Interviewer: The target is the Complex 1 LYR protein domain-containing protein from Galdieria.

Target sequence: MSVISSPGLRTFIRKSQVRQQYREFLRLVKLAPSSFRQELRDCIRSEFQKHSLETRDDHIAFLLAEGRKRLLDLEKYLKLTR

Starting nanobody, numbered sequentially along its chain: QVQLVESGGGSVQAGGSLRLSCAASGSTSSVLIYGWFRQAPGKEREGVAALLKVVNHKYYANSVKGRFTVSLDNAKNTVYLQMNSLKPEDTALYYCAATTKPNFDFLAPSAYDYWGQGTQVTVSA

Predicted starting complex, target first:
């Protein structure tokens, strides 16, 4: 009997990936000017909260891919303004 | 190159609402920030609202916070300014603006490279 994957395991992996991506966004906040850090932090939290009830694996995977792109774009943006 | 065309201006009584639209065309994927500005007769152009696309972050002048909302329909490349609880002091020519350069001067006209021709908003007492 093969235990390759299960719905519960896949759901756990997706939740962990979402939490990791959220933390990556929050680490970038320190690159912003101090006067905008709280606003940027609040914006990131709000965007992740919009999708907090998503349970469909393919939708979560799509959102994670979109978030990866935005993470890279935000990092580039913040570094270019320094 | 980015082209911007505003619409939705008009006359309204104080306390009323208007929704401005800004249709963007051209190299819109290169735009990093959209802004709304206004200029009343005899005054300098002032920033009203801005939207940083990469994180959908919205900035507002203190005079309009809680009354105005900026938004973007990315599929239509159309930026909106929802203006509620309008006051006579909001009377001005309203401009849509865009920039492809990263910055944190969201409400400064000098930060923007592309401008529309403007749409008039008149608020009567």
């Amino acid at each position: 009997m093969s235990v390759i994957s299960s719905p519960g395991l896949r759901t756990f992996i997706r939740k962990s990936q979402v939490r990791q991506q959220y933390r990556e966004f929050l680490r970038l906040v320190k690159l912003a000017p101090s006067s905008f850090r709280q606003e940027l932090r609040d914006c990131i939290r709000s965007e992740f909260q919009k999708h907090s009830l998503e349970t469909r694996d393919d939708h979560i995977a799509f959102l994670l891919a979109e978030g990866r792109k935005r993470l890279l774009d935000l990092e580039k943006y913040l570094k270019l303004t320094r | 190159q980015v082209q911007l065309v505003e619409s939705g201006g008009g006359s309204v009584q104080a306390g009323g609402s208007l929704r401005l639209s800004c249709a963007a065309s051209g190299s819109t994927s290169s735009v990093l920030i959209y802004g709304w500005f206004r200029q009343a007769p005899g005054k300098e152009r002032e920033g009203v609202a801005a939207l940083l696309k990469v994180v959908n972050h919205k900035y507002y002048a203190n005079s309009v916070k809680g009354r105005f909302t900026v938004s973007l329909d990315n599929a239509k490349n159309t930026v909106y300014l929802q203006m509620n609880s309008l006051k006579p002091e909001d009377t001005a020519l309203y401009y849509c603006a865009a920039t492809t350069k990263p910055n944190f001067d969201f409400l400064a006209p000098s930060a923007y490279d592309y401008w529309g021709q403007g749409t008039q908003v008149t608020v009567s007492a």

Designer: All structures and outcomes here are computed predictions, plausible but unconfirmed by measurement.

Interviewer: Which way does affinity move with F104V, in the binder's CDR3?

Designer: Downward, in the prediction. Phe104 rests against the target's Pro33, Phe36, Tyr77, Leu78 and Thr81. With valine, the complex has no reliable pose, probably because the short side chain cannot span that largely hydrophobic patch.

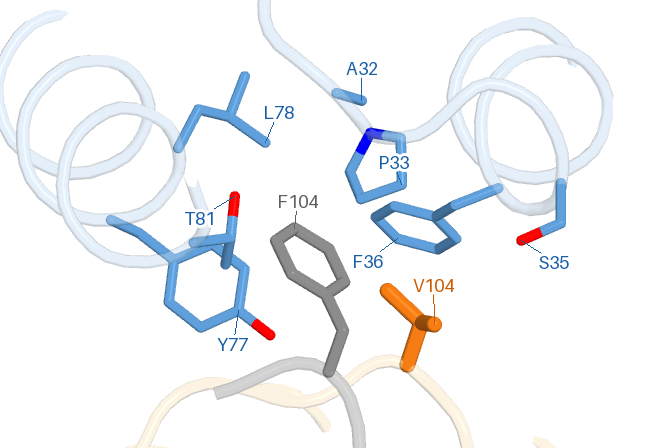
F104V near the target's Pro33, Phe36 and Tyr77, with the old side chain gray, the new one orange and target residues blue. Here and below, any dashes link polar atoms that lie close in one sampled model; the description keeps to bonds found in a majority of the models.

Interviewer: Does N56L, in CDR2, gain or lose affinity?

Designer: Neither; predicted affinity is about the same. Asn56 hydrogen-bonds to the target's Glu47, whereas leucine only grazes its Arg70. That bond seems dispensable, but with no gain, asparagine stays.

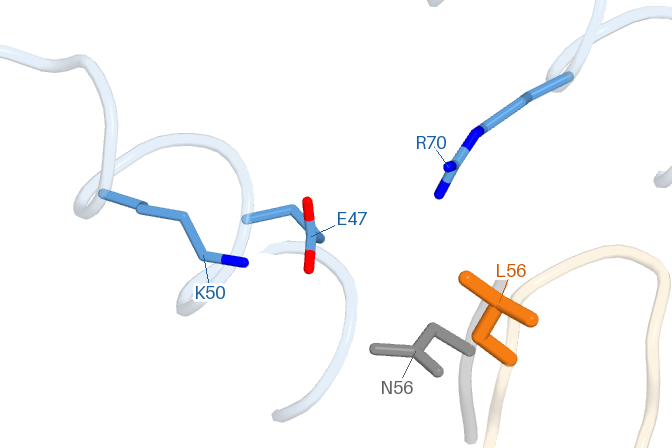
N56L beside the target's Glu47, Lys50 and Arg70.

Interviewer: Is binding lower or higher after V54W, also in CDR2?

Designer: Lower, as modelled. Val54 sits against the target's Asp73 and Leu74, and tryptophan leaves the placement uncertain. Its large ring may not fit against that helix.

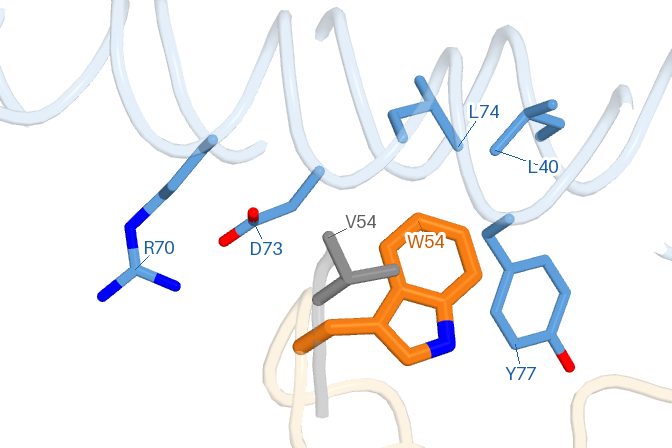
V54W beside the target's Asp73, Leu74 and Tyr77.

Interviewer: Would a candidate with N103M and F104D, both in CDR3, outcompete the best design so far?

Designer: No, it is predicted to lose. Asn103's backbone hydrogen-bonds to the target's Tyr77, and Phe104 covers the hydrophobic patch; the candidate has no dependable pose. Burying aspartate's charge there is a likely cost, though the substitutions aren't separated.

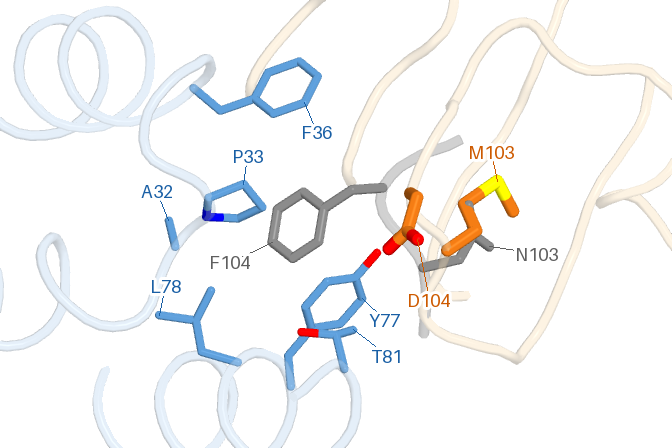
N103M and F104D, overlaid on the earlier design's pose, near the target's Phe36, Tyr77 and Thr81.

Interviewer: Would you anticipate weaker binding with H57Y, in CDR2?

Designer: No, much stronger binding is expected. His57 lies against the target's Glu39 and Cys43. Tyrosine keeps both, reaches Phe36 and hydrogen-bonds to Glu39. A longer aromatic with a hydroxyl seems to suit this mix of greasy and acidic neighbours. This becomes the best design so far.

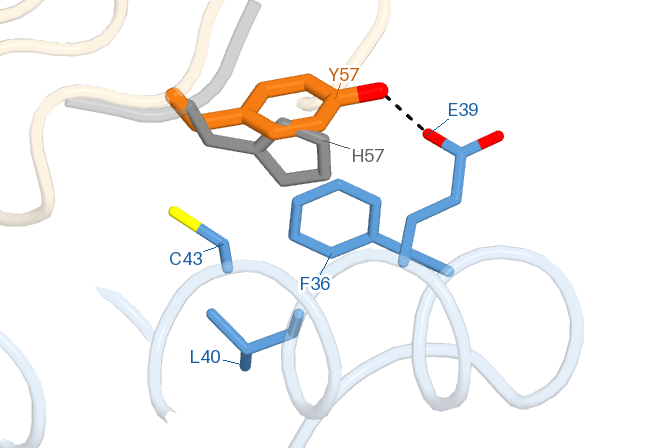
H57Y among the target's Phe36, Glu39 and Cys43.

Interviewer: Where does P102Y, in CDR3, take affinity?

Designer: Sharply downward, by prediction. Pro102 nestles against the target's Tyr77 and Leu80, and with tyrosine no clear binding mode emerges. Proline's compact ring may both fit there and hold the loop in shape.

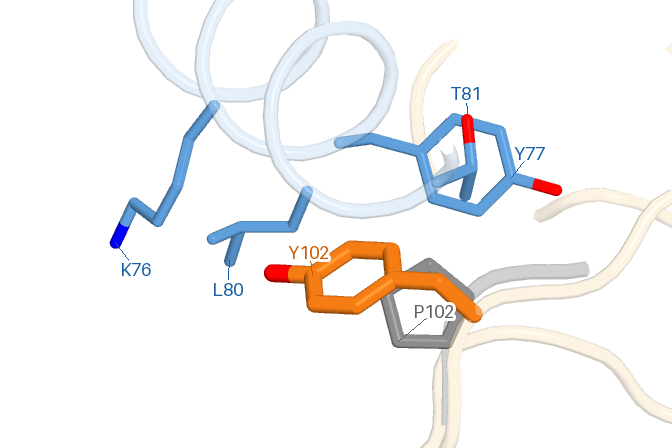
P102Y near the target's Tyr77, Leu80 and Thr81.

Interviewer: Do V54D and N56Y together gain or lose affinity?

Designer: They lose a great deal of predicted affinity. Valine's packing on the target's Asp73 and Leu74 dwindles to a faint contact with Asp73, and Tyr56 gives up the Glu47 bond to brush Arg70. The binder's Val55 leaves Cys43 and meets Asp73, while its Tyr59 picks up Glu39. Repulsion between the aspartates is plausible, but either substitution could contribute.

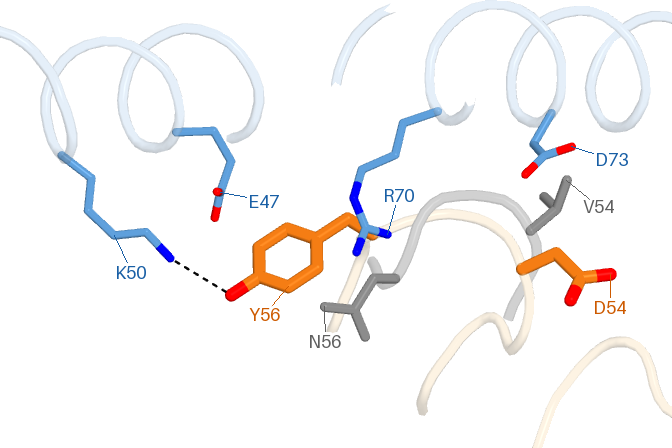
V54D and N56Y near the target's Glu47, Arg70 and Asp73, with the old binder overlaid on the new pose.

Interviewer: Is binding lower or higher with F106Q, in CDR3?

Designer: Far lower, in the model. Phe106 leans on the target's Phe36, and glutamine yields no trustworthy pose. A flexible polar amide is probably a poor replacement for that ring-to-ring contact.

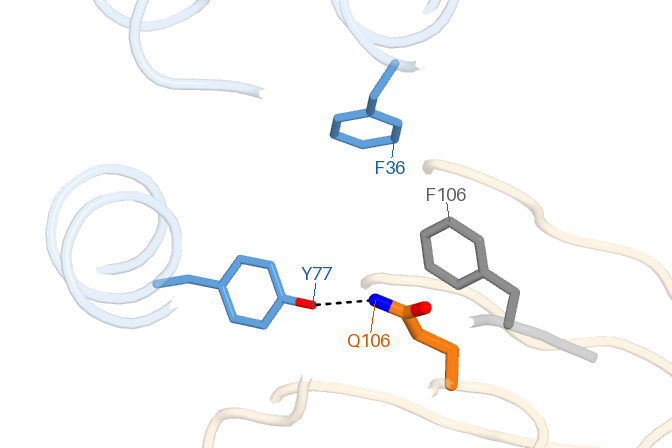
F106Q near the target's Phe36 and Tyr77.

Interviewer: Would Y57Q outcompete the best design so far?

Designer: No, it is expected to lose badly. Tyr57 touches the target's Phe36 and Cys43 while bonding to Glu39; with glutamine the pose is unresolved. Glutamine can donate hydrogen bonds too, so the ring probably matters.

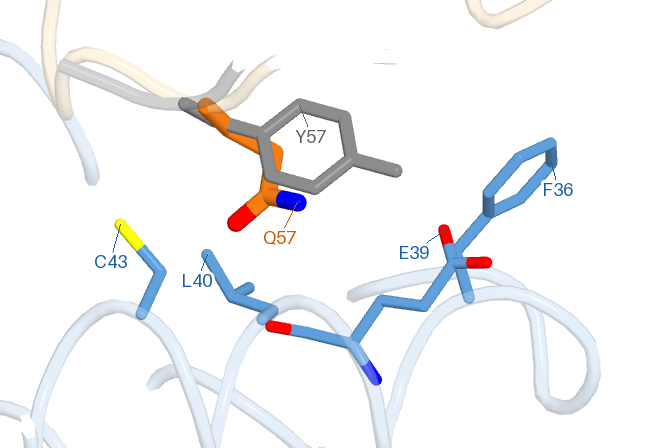
Y57Q among the target's Phe36, Glu39 and Cys43.

Interviewer: Would you anticipate weaker binding from Y57K?

Designer: Yes, much weaker binding is predicted. Lysine could in principle pair with the target's Glu39, but no convincing complex forms. Opposite charge apparently cannot replace tyrosine's broad contact with Phe36 and Cys43.

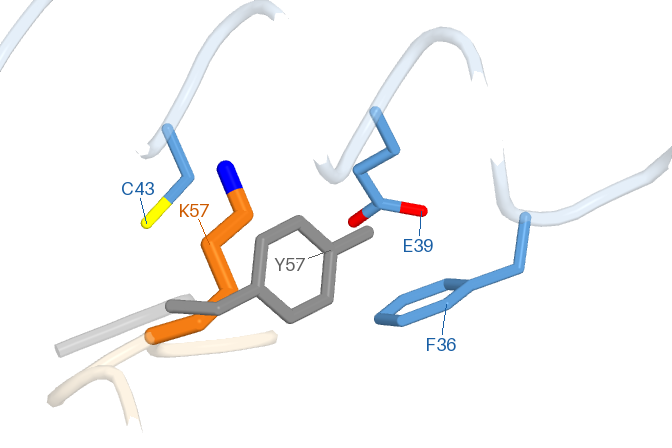
Y57K beside the target's Phe36, Glu39 and Cys43.

Interviewer: Which way does affinity move with F104Y?

Designer: Upward, as computed. The ring keeps the target's Pro33, Phe36, Tyr77 and Thr81, loses Leu78 and gains a hydrogen bond to Thr81, which the binder's Pro102 now also touches. Tyrosine seems to serve both the hydrophobic patch and its polar edge. This is now the best design so far.

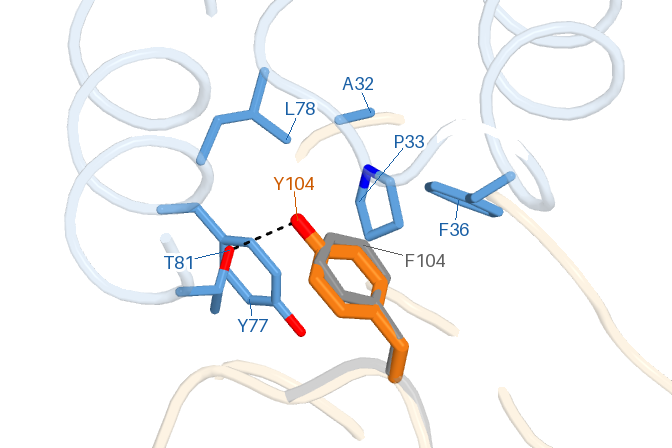
F104Y among the target's Pro33, Phe36, Tyr77 and Thr81.

Interviewer: Does F106Y gain or lose affinity?

Designer: It loses heavily, according to the prediction. Position 106 trades packing on the target's Phe36 for a hydrogen bond to Tyr77. The binder's Leu32 also loses Tyr77, and its Lys53 loses a backbone bond to the target's Arg70. Accommodating the hydroxyl may shift the whole binder.

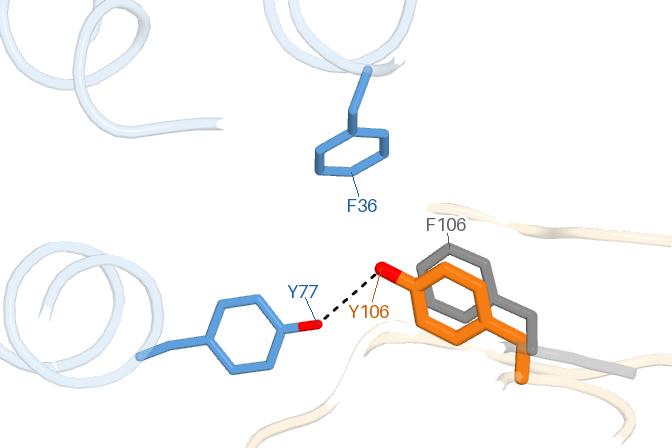
F106Y near the target's Phe36 and Tyr77.

Interviewer: Is binding lower or higher after N103E?

Designer: Predicted binding is lower. Glutamate keeps the backbone bond to the target's Tyr77, so the local contacts don't explain the drop. Farther away, the bond between the binder's Lys53 and the target's Arg70 disappears.

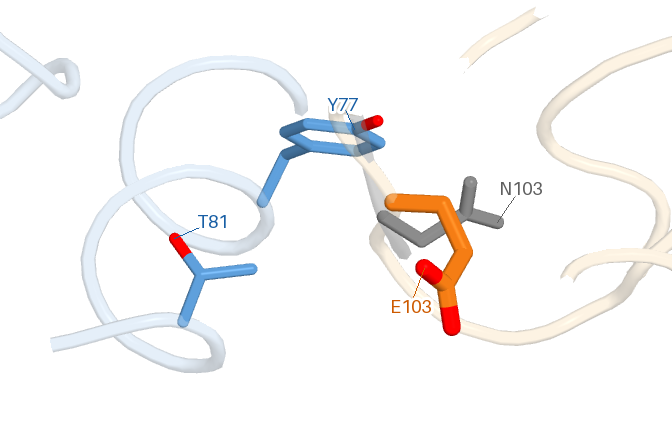
N103E near the target's Tyr77 and Thr81.

Interviewer: Would V55T, in CDR2, together with Y104K outcompete the best design so far?

Designer: No, the pair is expected to fall far behind. Val55 contacts the target's Leu40, Cys43 and Leu74, while Tyr104 covers its patch and bonds to Thr81. The candidate has no credible pose. Both substitutions bring polarity into hydrophobic sites, so neither can be singled out.

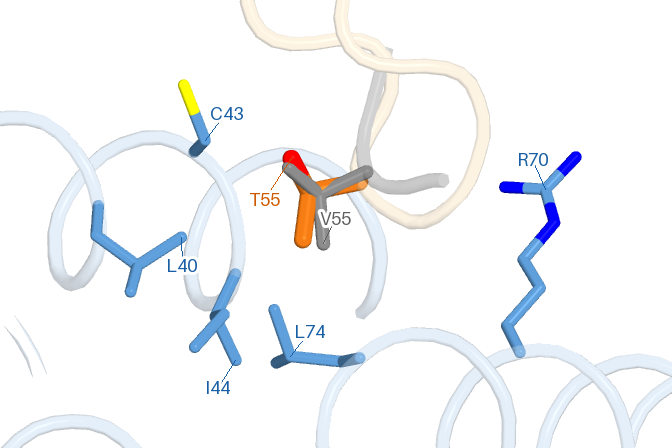
V55T among the target's Leu40, Cys43 and Leu74.

Interviewer: Would you anticipate weaker binding with V54Q?

Designer: Yes, far weaker in the model. In the current design, Val54 packs against the target's Arg70, Asp73 and Leu74, and its backbone bonds to Arg70. Glutamine retains only Asp73 and Leu74. The longer polar chain may keep the loop from seating closely.

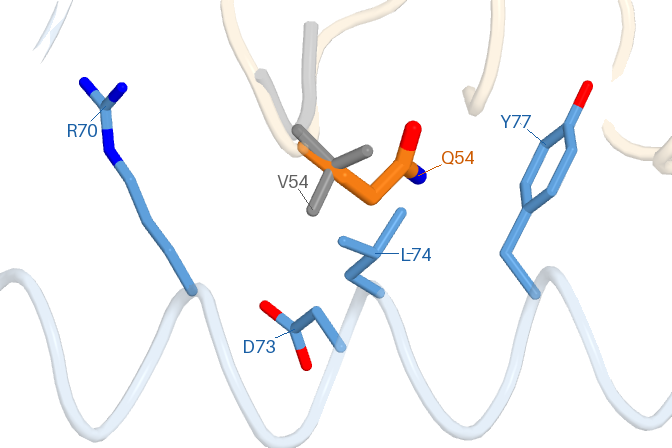
V54Q beside the target's Arg70, Asp73 and Leu74.

Interviewer: Where does affinity go with L32W, in CDR1, plus Y104W?

Designer: Upward, by prediction. The binder's Leu32 touches only the target's Tyr77, whereas Trp32 adds Asp73 and Lys76. Trp104 keeps tyrosine's contacts, including the Thr81 bond, and adds the target's Ala32, Leu40 and Leu78. The binder's Val55 exchanges Leu40 for Phe25 and Ile44, its Tyr57 gains Leu40, and its Pro102 lets go of Thr81. Broader rings plausibly bury more surface, though the credit can't be divided. The pair is carried forward.

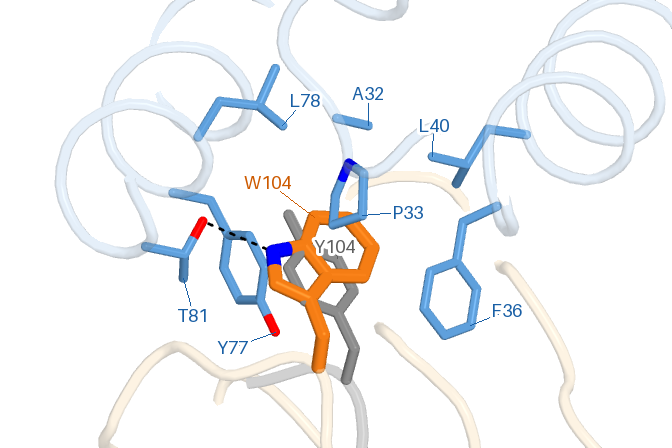
Y104W among the target's Pro33, Phe36, Leu40, Tyr77 and Thr81.

Interviewer: Does V54N gain or lose affinity?

Designer: It loses predicted affinity. Asparagine keeps the backbone bond to the target's Arg70, adds a bond to that residue's backbone and still touches Leu74. However, valine's packing on Arg70 and Asp73 goes, as does the binder's Lys53 bond to Arg70. Snug nonpolar contact appears to be worth more here.

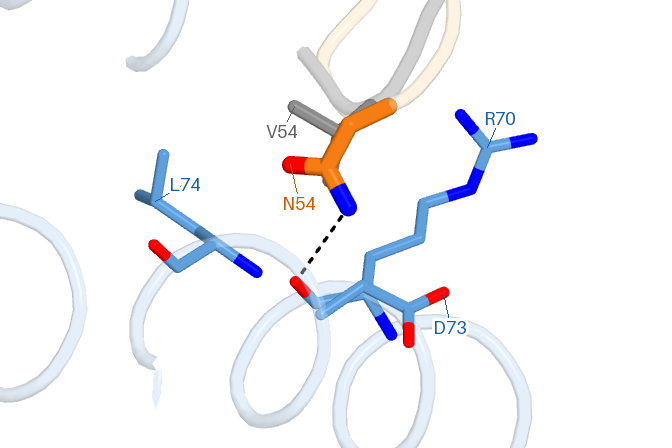
V54N beside the target's Arg70, Asp73 and Leu74.

Interviewer: Is binding lower or higher with W32L and I33L, both in CDR1?

Designer: Lower, as computed. Back as leucine, position 32 keeps the target's Tyr77 but loses Asp73 and Lys76, and the binder's Val55 loses Ile44. Position 33 only skims Tyr77 either way. That points to Trp32 being useful, although I33L could also matter.

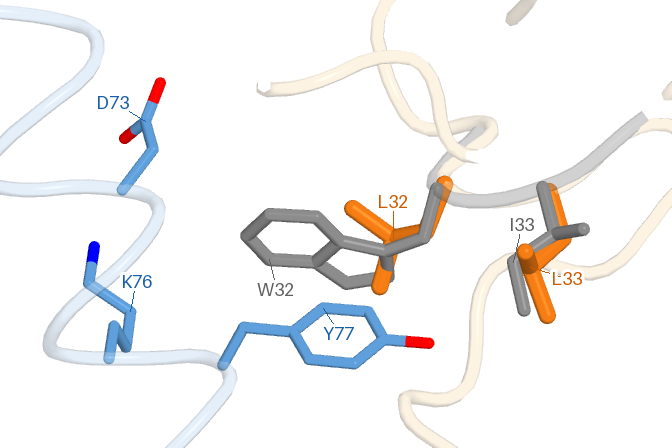
W32L and I33L near the target's Asp73, Lys76 and Tyr77.

Interviewer: Would Y57H with W104F outcompete the best design so far?

Designer: No, it is predicted to lose by a wide margin. Tyr57 and Trp104 both contact the target's Phe36 and Leu40, and bond to Glu39 and Thr81 respectively. With the starting residues restored, no firm pose emerges. Losing that reach and those bonds is a likely cause, though each substitution's share is unknown.

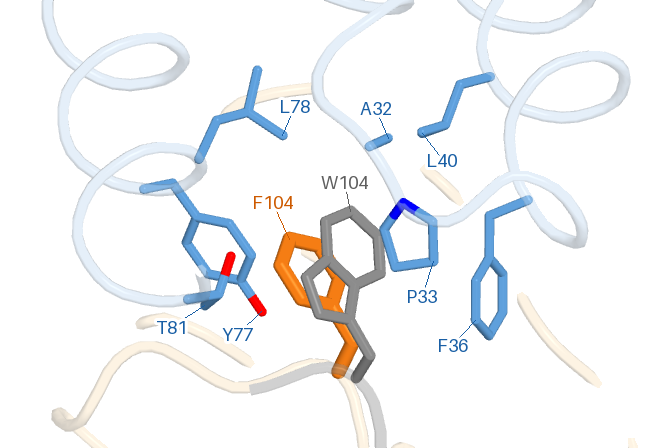
W104F, overlaid on the earlier design's pose, near the target's Phe36, Leu40, Tyr77 and Thr81.

Interviewer: Which design comes out best overall?

Designer: The one carrying L32W, H57Y and F104W. It is predicted to bind far better than the start, with a confidently modelled interface.

Its sequence is: QVQLVESGGGSVQAGGSLRLSCAASGSTSSVWIYGWFRQAPGKEREGVAALLKVVNYKYYANSVKGRFTVSLDNAKNTVYLQMNSLKPEDTALYYCAATTKPNWDFLAPSAYDYWGQGTQVTVSA

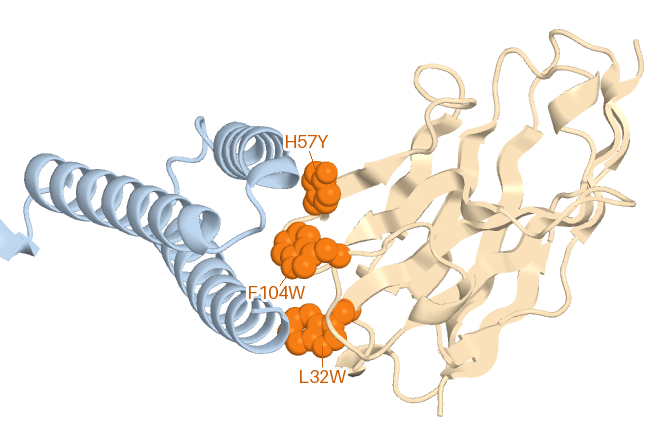
The whole final complex, with the target pale blue, the binder pale orange and side chains that differ from the start as orange spheres.

Interviewer: What does this target want from a binder?

Designer: The predictions favor aromatic coverage of the surface around its Phe36, Leu40 and Tyr77. Binder position 104 suits a large ring that can also bond to the target's Thr81, and position 57 suits tyrosine, bonding to Glu39. Phenylalanine is preferred at 106, against Phe36, and probably tryptophan at 32, across Asp73, Lys76 and Tyr77.

Alongside those rings, they favor compact nonpolar residues: the binder's Val54 and Pro102, and probably Val55. Its Asn103 is preferred over glutamate, while position 56 tolerates leucine.

They disfavor big rings at 54 and 102, polar residues at 54, and small or charged replacements for the key aromatics. A new hydrogen bond appears to help when the packing largely survives, as at 57 and 104, but not when packing is sacrificed, as at 54 and 106.